# Substitutions in a minibinder against a Nitrososphaerota HPt domain

## The target and its site

The target was an HPt (histidine phosphotransfer) domain-containing protein from Nitrososphaerota. Its site was a mostly helical surface, faced by helices 1 and 2 of a 93-residue minibinder.

Target sequence: MSEEFLRVAKKEVSDDISAIGNLLKTCSTDSDVQKTASEIEKHIHKIKGLAPMMGQVEIGEVAALLDTLLKLVVSGRKIDGIYETLCSSFDTMDKKINGLDSDMLSLRSQILQVHKSVLQ

Starting binder sequence: SKEDKIYKKVLGMIKELKEFLSDQFNSVAGKPNPTVDEAQDVADMAELGAGKIMKVANGGLSKKRQKIVKKKLKKLIKKFKKLAKKLIKKILN

Predicted complex (target, then binder):
């Protein structure tokens, strides 16, 4: 991808990550996430589509897992640990998009482990 | 001119997006058990990527060239939506 496309895509992904962070500030429990999940899912879905285009394959893979979880929450499913998973994912993706040290592989493994019964 | 330079960049972006989407579609279609969501994701990527290219075009090109770019992007979106729809039909059968 050209430098300008990457810059535009990075800004959009960064803005979506920030929006998720702001939404999570209004939550403190899995139950609170239930009420906000639809808005969080809209941002996660955009990250899932845009991150691979800017070469952020790891962010894209995490976003795909989160999108699956959030669609289930939006449909009415209760997922234990969804608040902690979203907070950990926000923190790690935020560090990654800003060029800071982050462990996206460990995060992905943790999501798969914690939510194994849902993600299979 | 500066506009000509931006136009060349925009056409290059369209080419790169098309190649990226072809690779993504072929990867999904070549899986033993592709899912409806995976096929739909390719169509979603087409719309999202086209939207970003159109934003660049709107910021830097004449209305004439914006129309040309918009037409190319609509054609690209339509192509990958059709491919995704065909793959989804195959998955569901």
């Amino acid at each position: 991808m050209s430098e300008e496309f990457l810059r535009v895509a990075k800004k959009e992904v960064s803005d979506d990550i920030s929006a998720i962070g702001n939404l999570l500030k209004t939550c403190s429990t899995d139950s609170d996430v239930q009420k906000t999940a639809s808005e969080i899912e809209k941002h996660i879905h955009k990250i899932k589509g845009l991150a691979p285009m800017m070469g952020q394959v790891e962010i894209g893979e995490v976003a795909a897992l989160l999108d699956t979880l959030l669609k289930l929450v939006v449909s009415g499913r209760k997922i234990d640990g969804i608040y902690e998973t979203l907070c950990s994912s926000f923190d790690t993706m935020d560090k990654k998009i800003n060029g800071l040290d982050s462990d996206m592989l460990s995060l992905r493994s943790q999501i798969l482990q914690v939510h194994k019964s849902v993600l299979q | 001119s500066k506009e000509d330079k931006i136009y060349k960049k925009v056409l290059g972006m369209i080419k790169e997006l098309k190649e990226f989407l072809s690779d993504q579609f072929n990867s999904v279609a070549g899986k033993p058990n592709p899912t409806v969501d995976e096929a739909q994701d390719v169509a979603d990527m087409a719309e999202l990527g086209a939207g970003k290219i159109m934003k660049v075009a709107n910021g830097g090109l004449s209305k004439k060239r914006q129309k040309i770019v918009k037409k190319k992007l609509k054609k690209l979106i339509k192509k990958f939506k059709k491919l995704a729809k065909k793959l989804i039909k195959k998955i569901l059968n």

On the target, the site lay mainly along two stretches, Met1 to Glu12 and His45 to Met53, which combined nonpolar residues such as Phe5, Val8 and Leu50 with charged ones such as Glu4 and Lys48. All structures and binding outcomes described here were computed, not measured. Each variant was made from, and compared with, the best design at that point, called the baseline.

## Helix 1 and the far end of helix 2

E16L replaced binder Glu16, which lay against target Met1 and Ser2 and hydrogen-bonded to the Ser2 backbone. The predicted effect was negative, and the starting design remained the baseline. The variant could not be placed reliably on the target. Losing the hydrogen bond, which a leucine side chain cannot make, may have contributed.

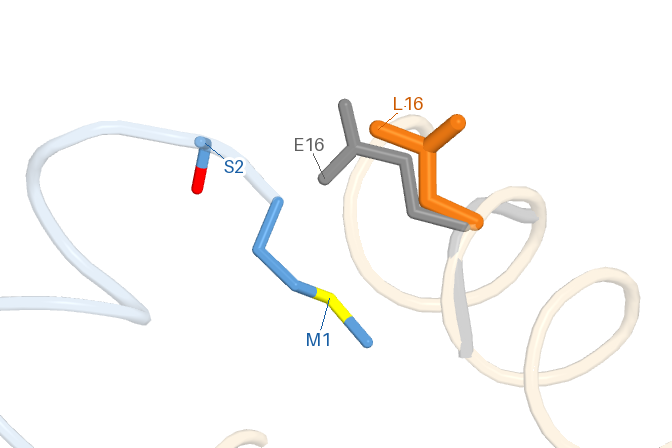
E16L laid onto the earlier design's pose, with the old side chain in gray, the new one in orange and target Met1 and Ser2 in blue. Only one of the repeated predictions is pictured each time, with dashes for its possible hydrogen bonds; some don't hold up in repeat predictions, and the text doesn't count them.

G59E altered a glycine in binder helix 2 that had no consistent contact with the target. The substitution was predicted to be helpful and was carried forward. Glu59 made no consistent contact in this variant either, so the interface did not explain the gain. Glutamate favors helices more than glycine does and may have steadied the binder's fold.

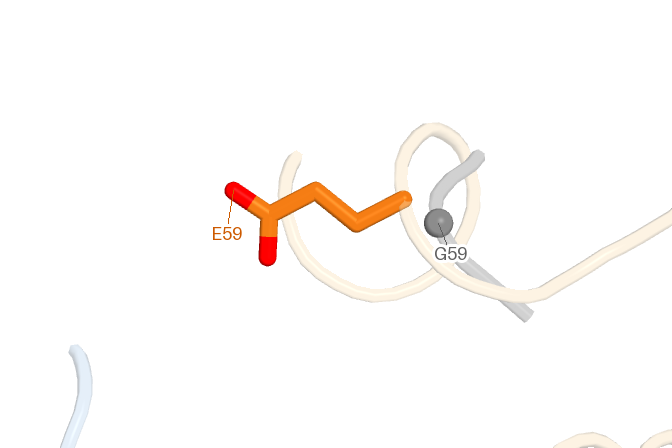
G59E on the binder, with no target residue near enough to be drawn.

## The surface around target Lys48 to Met53

In M45V, valine replaced binder Met45, which rested on target Gly49 and Met53. The predicted effect was strongly negative, so methionine stayed. No dependable pose emerged. Valine branches close to the backbone, which may have suited neither the helix nor its approach to the target.

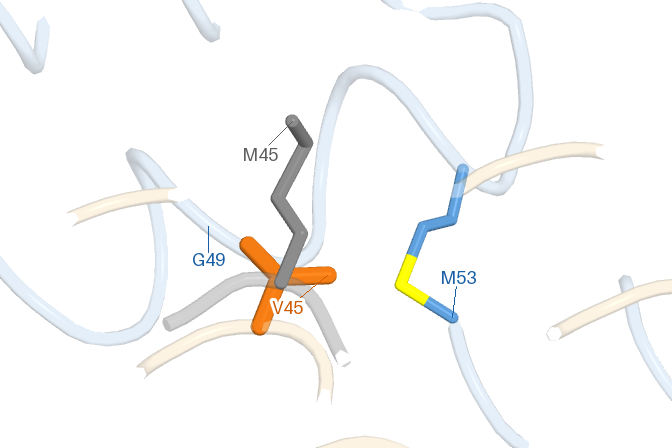
M45V beside target Gly49 and Met53.

Binder Gly49 only grazed target Phe5, Leu50 and Met53, and G49Y gave it an aromatic side chain. This was predicted to be very harmful and was not retained. The complex could not be modelled with confidence, plausibly because the ring needed more room than the target left there.

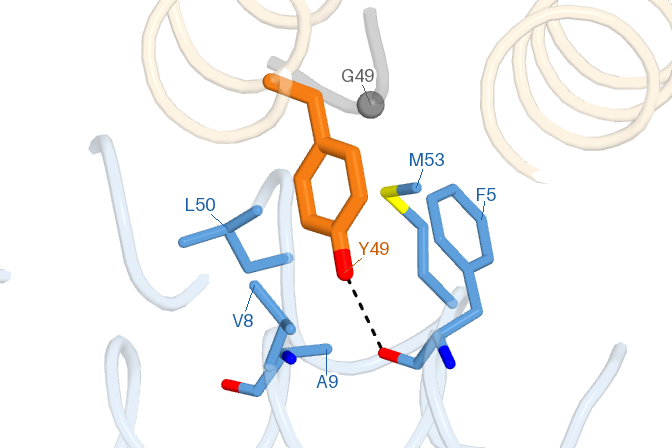
The binder's G49Y among target Phe5, Val8, Ala9, Leu50 and Met53.

M45N exchanged the binder methionine lying on target Gly49 and Met53 for asparagine. Its predicted effect was strongly positive, and the variant became the baseline. Asn45 touched only Met53. Elsewhere, salt bridges formed from binder Lys9 to target Glu4 and from binder Asp37 to target Lys71, and binder Met13 traded target Glu4 for Ser2. Binder Phe20 and Leu48 lost contact with target Met1 and Gly49, respectively. These scattered changes suggested that a short polar residue let the binder settle differently on the site.

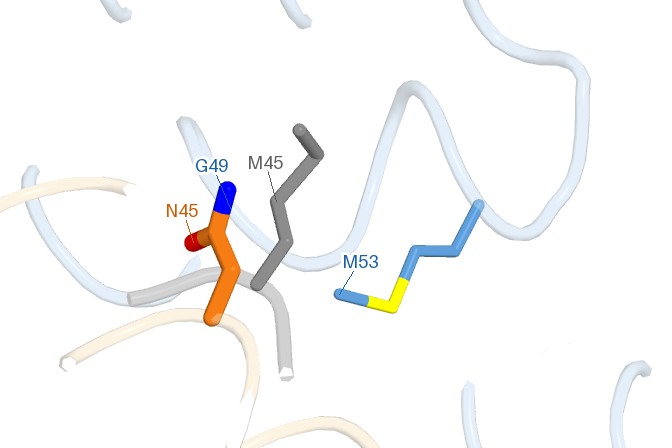
M45N beside target Gly49 and Met53.

D41E lengthened binder Asp41, the salt-bridge partner of target Lys48, by one methylene group. The substitution was predicted to be very harmful, and aspartate was kept. The variant had no reliable placement. Since the charge was conserved, side-chain reach or geometry probably mattered.

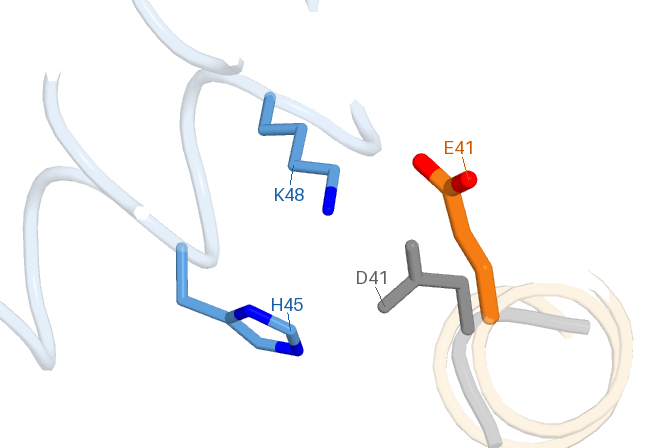
D41E near target His45 and Lys48.

On binder helix 1, F20W enlarged the ring that sat against target Pro52 and Met53. It was predicted to be harmless but offered no advantage, leaving the baseline unchanged. Trp20 kept those partners and reached target Met1. Binder Val56 also met target Val8, while binder Met13 lost target Ser2. The position apparently accommodated either aromatic residue.

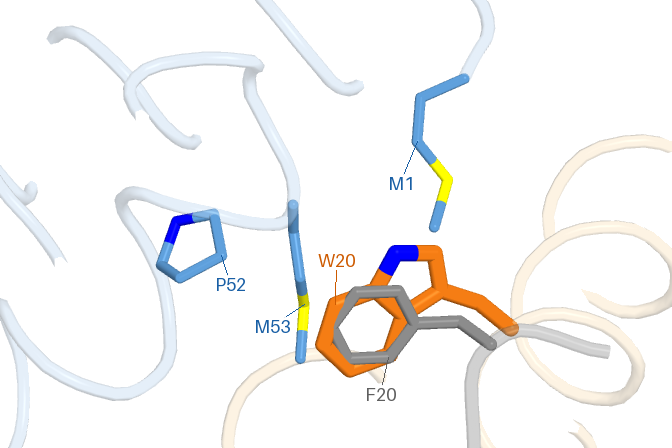
F20W with target Met1, Pro52 and Met53.

N45L placed leucine where binder Asn45 touched target Met53. A strongly negative effect was predicted, and asparagine stayed. No trustworthy pose was obtained. The two residues are similar in size, so polarity seemed the likelier requirement, consistent with the valine result.

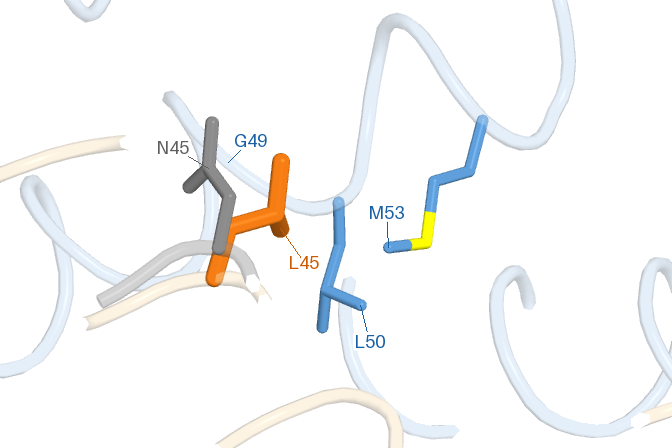
N45L near target Gly49, Leu50 and Met53.

## Along the contact face of helix 2

K52I replaced binder Lys52, which contacted target Phe5, Val8, Glu12 and Leu50 and formed a salt bridge with Glu12. The substitution was predicted to be very helpful and joined G59E and M45N in the baseline. Ile52 lost the salt bridge but kept all those neighbors and added target Ala9. Binder Lys9 and Val56 also gained packing against target Glu4 and Val8, respectively. This largely nonpolar patch probably suited a hydrocarbon side chain better than a charged one.

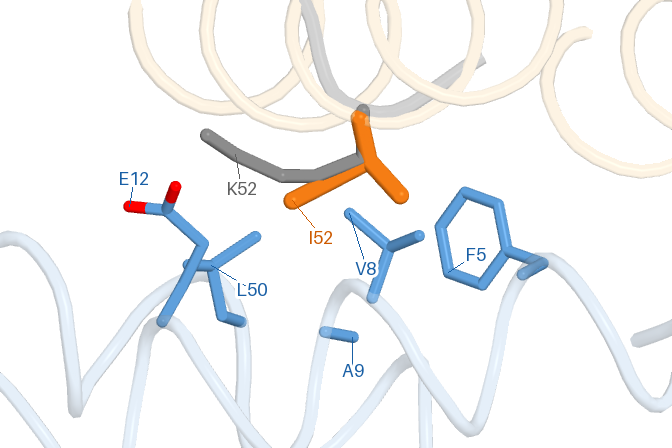
K52I among target Phe5, Val8, Ala9, Glu12 and Leu50.

Binder Leu48 lay across target Lys46, Gly49 and Leu50 before L48Y made it aromatic. The predicted effect was neutral, and leucine was retained. Tyr48 kept Lys46 and Leu50 and exchanged Gly49 for target His45, so the ring seemed to supply comparable packing.

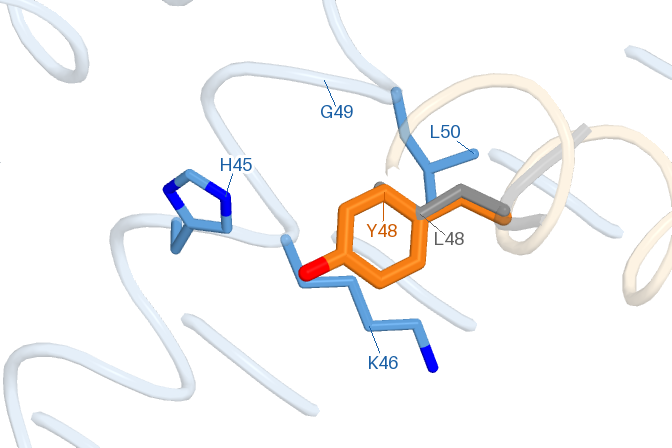
L48Y with target His45, Lys46, Gly49 and Leu50.

D41L put leucine in place of the binder aspartate paired with target Lys48. This was predicted to be harmful and was set aside. Leu41 still touched Lys48 but could not pair with its charge. The salt bridge from binder Asp37 to target Lys71 also disappeared, as did the contact of binder Leu17 with target Met53. Together with D41E, this suggested a need for both negative charge and a short side chain.

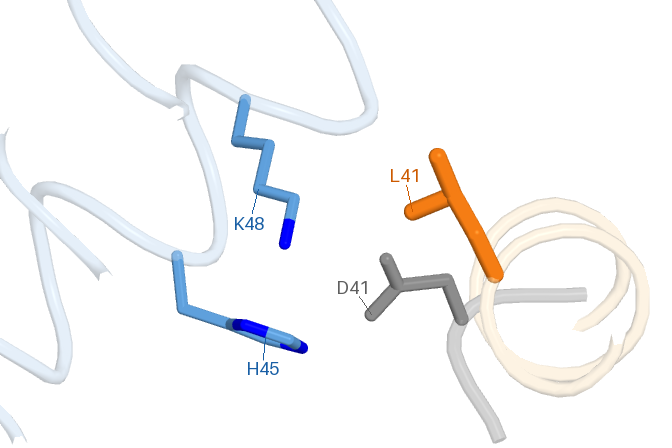
D41L near target His45 and Lys48.

I52V trimmed binder Ile52, which nestled among target Phe5, Val8, Ala9, Glu12 and Leu50. Little change was predicted, and isoleucine stayed in the baseline. Val52 reached only Phe5, Val8 and Ala9, implying that nonpolar contact with this part of the patch was sufficient.

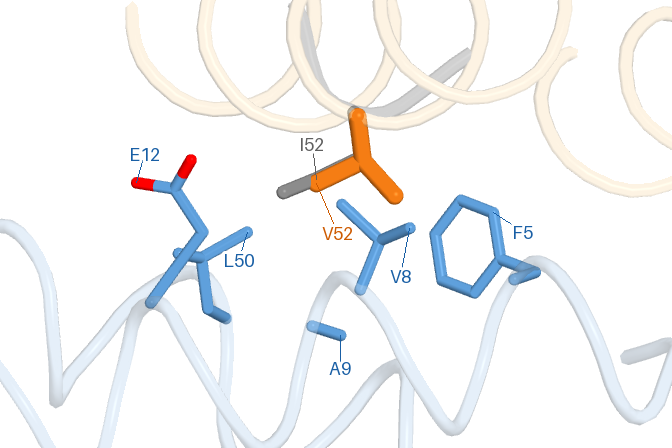
I52V among target Phe5, Val8, Ala9, Glu12 and Leu50.

With N45D, the binder amide beside target Met53 became a carboxylate. The substitution was predicted to be harmless, without benefit, and was not adopted. Asp45 still touched Met53, and binder Asp44 gained packing against target His45. A short polar side chain appeared to serve here whether neutral or acidic.

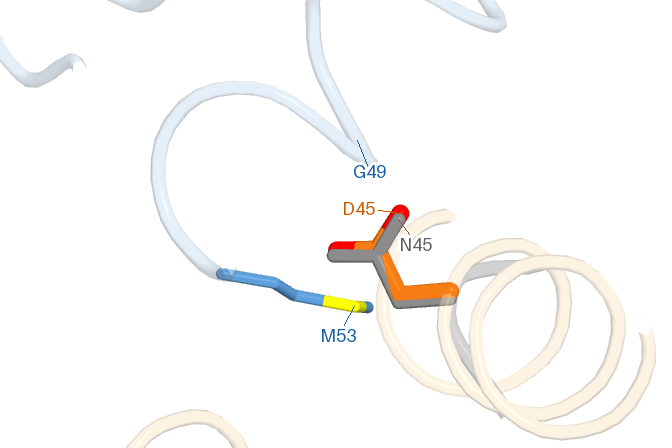
N45D beside target Gly49 and Met53.

## The target's N terminus and the surface near Leu50

E16Y introduced tyrosine at binder Glu16, which in this baseline touched only target Met1. The predicted effect was neutral, so glutamate remained. Tyr16 kept that contact and hydrogen-bonded to the backbone of target Met53, a bond that may only have offset the cost of displacing water.

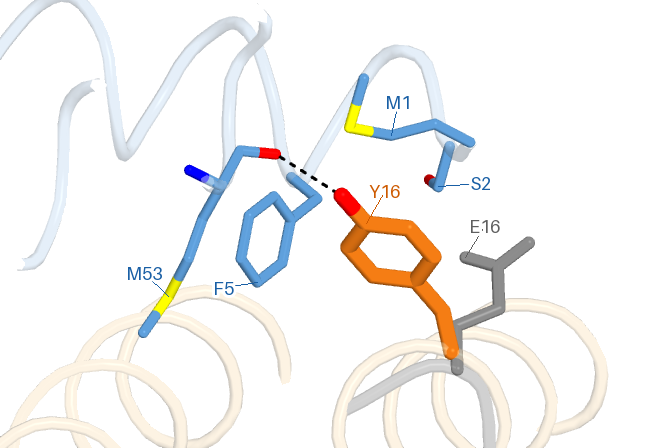
E16Y with target Met1, Ser2, Phe5 and Met53.

E16I replaced the same binder glutamate, next to target Met1, with isoleucine. It was predicted to be neither helpful nor harmful, and the baseline stood. Ile16 likewise rested on Met1. The contrast with E16L may reflect the changed background, since Glu16 no longer had a hydrogen bond to target Ser2 to lose.

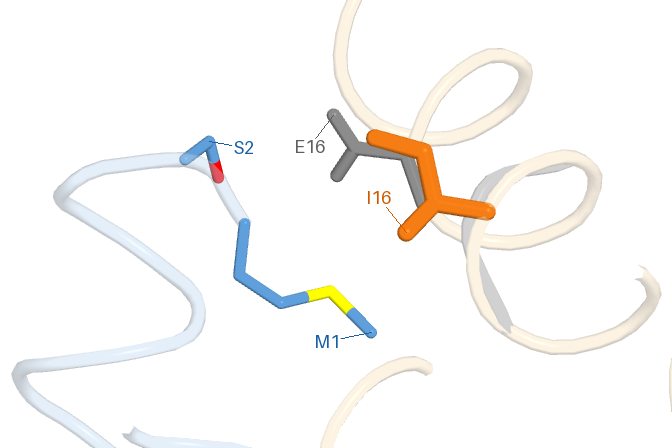
E16I beside target Met1 and Ser2.

L48D put an acidic residue where binder Leu48 spanned target Lys46, Gly49 and Leu50. The predicted effect was negative, and leucine was kept. Asp48 contacted only Leu50 and formed no salt bridge with Lys46. Given the tolerance for tyrosine, the position probably needed a sizeable nonpolar surface.

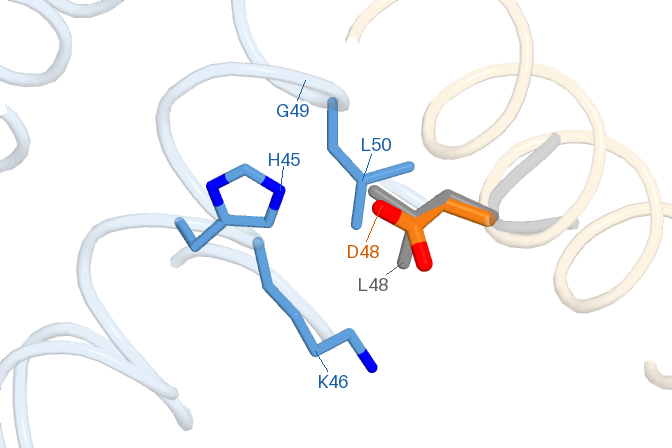
L48D with target His45, Lys46, Gly49 and Leu50.

## The interface as a whole

The best design carried G59E, M45N and K52I. It was predicted to be far better than the start, and its interface was modelled with confidence.

Final binder sequence: SKEDKIYKKVLGMIKELKEFLSDQFNSVAGKPNPTVDEAQDVADNAELGAGIIMKVANEGLSKKRQKIVKKKLKKLIKKFKKLAKKLIKKILN

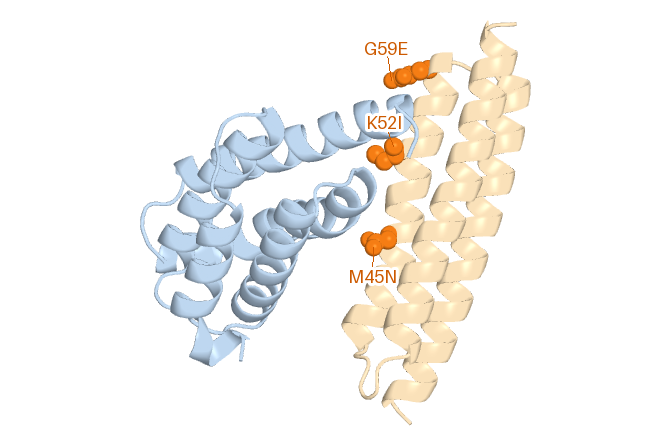
The final complex, with the target in pale blue, the binder in pale orange and the side chains that differ from the start as orange spheres.

The predictions favored a nonpolar center. Binder Met13, Ile52, Ile53 and Val56 covered the target's Phe5 and Val8 patch, while binder Leu17 and Phe20 met target Met53. Polar contacts flanked this center: binder Lys9, Asp37, Asp41 and Lys55 formed salt bridges with target Glu4, Lys71, Lys48 and Glu12, respectively, and binder Asp44 hydrogen-bonded to target His45. In the final model, binder Glu59 also paired with target Arg7.

Among the binder positions varied, the predictions favored isoleucine or valine at 52, asparagine or aspartate at 45, leucine or tyrosine at 48, aspartate at 41, and glutamate over glycine at 59. Position 20 accepted either aromatic residue tried, and position 16 was tolerant in the later baseline. They disfavored nonpolar residues at 45, especially valine and leucine, as well as lysine at 52, aspartate at 48, glutamate or leucine at 41, and a bulky ring in place of binder Gly49.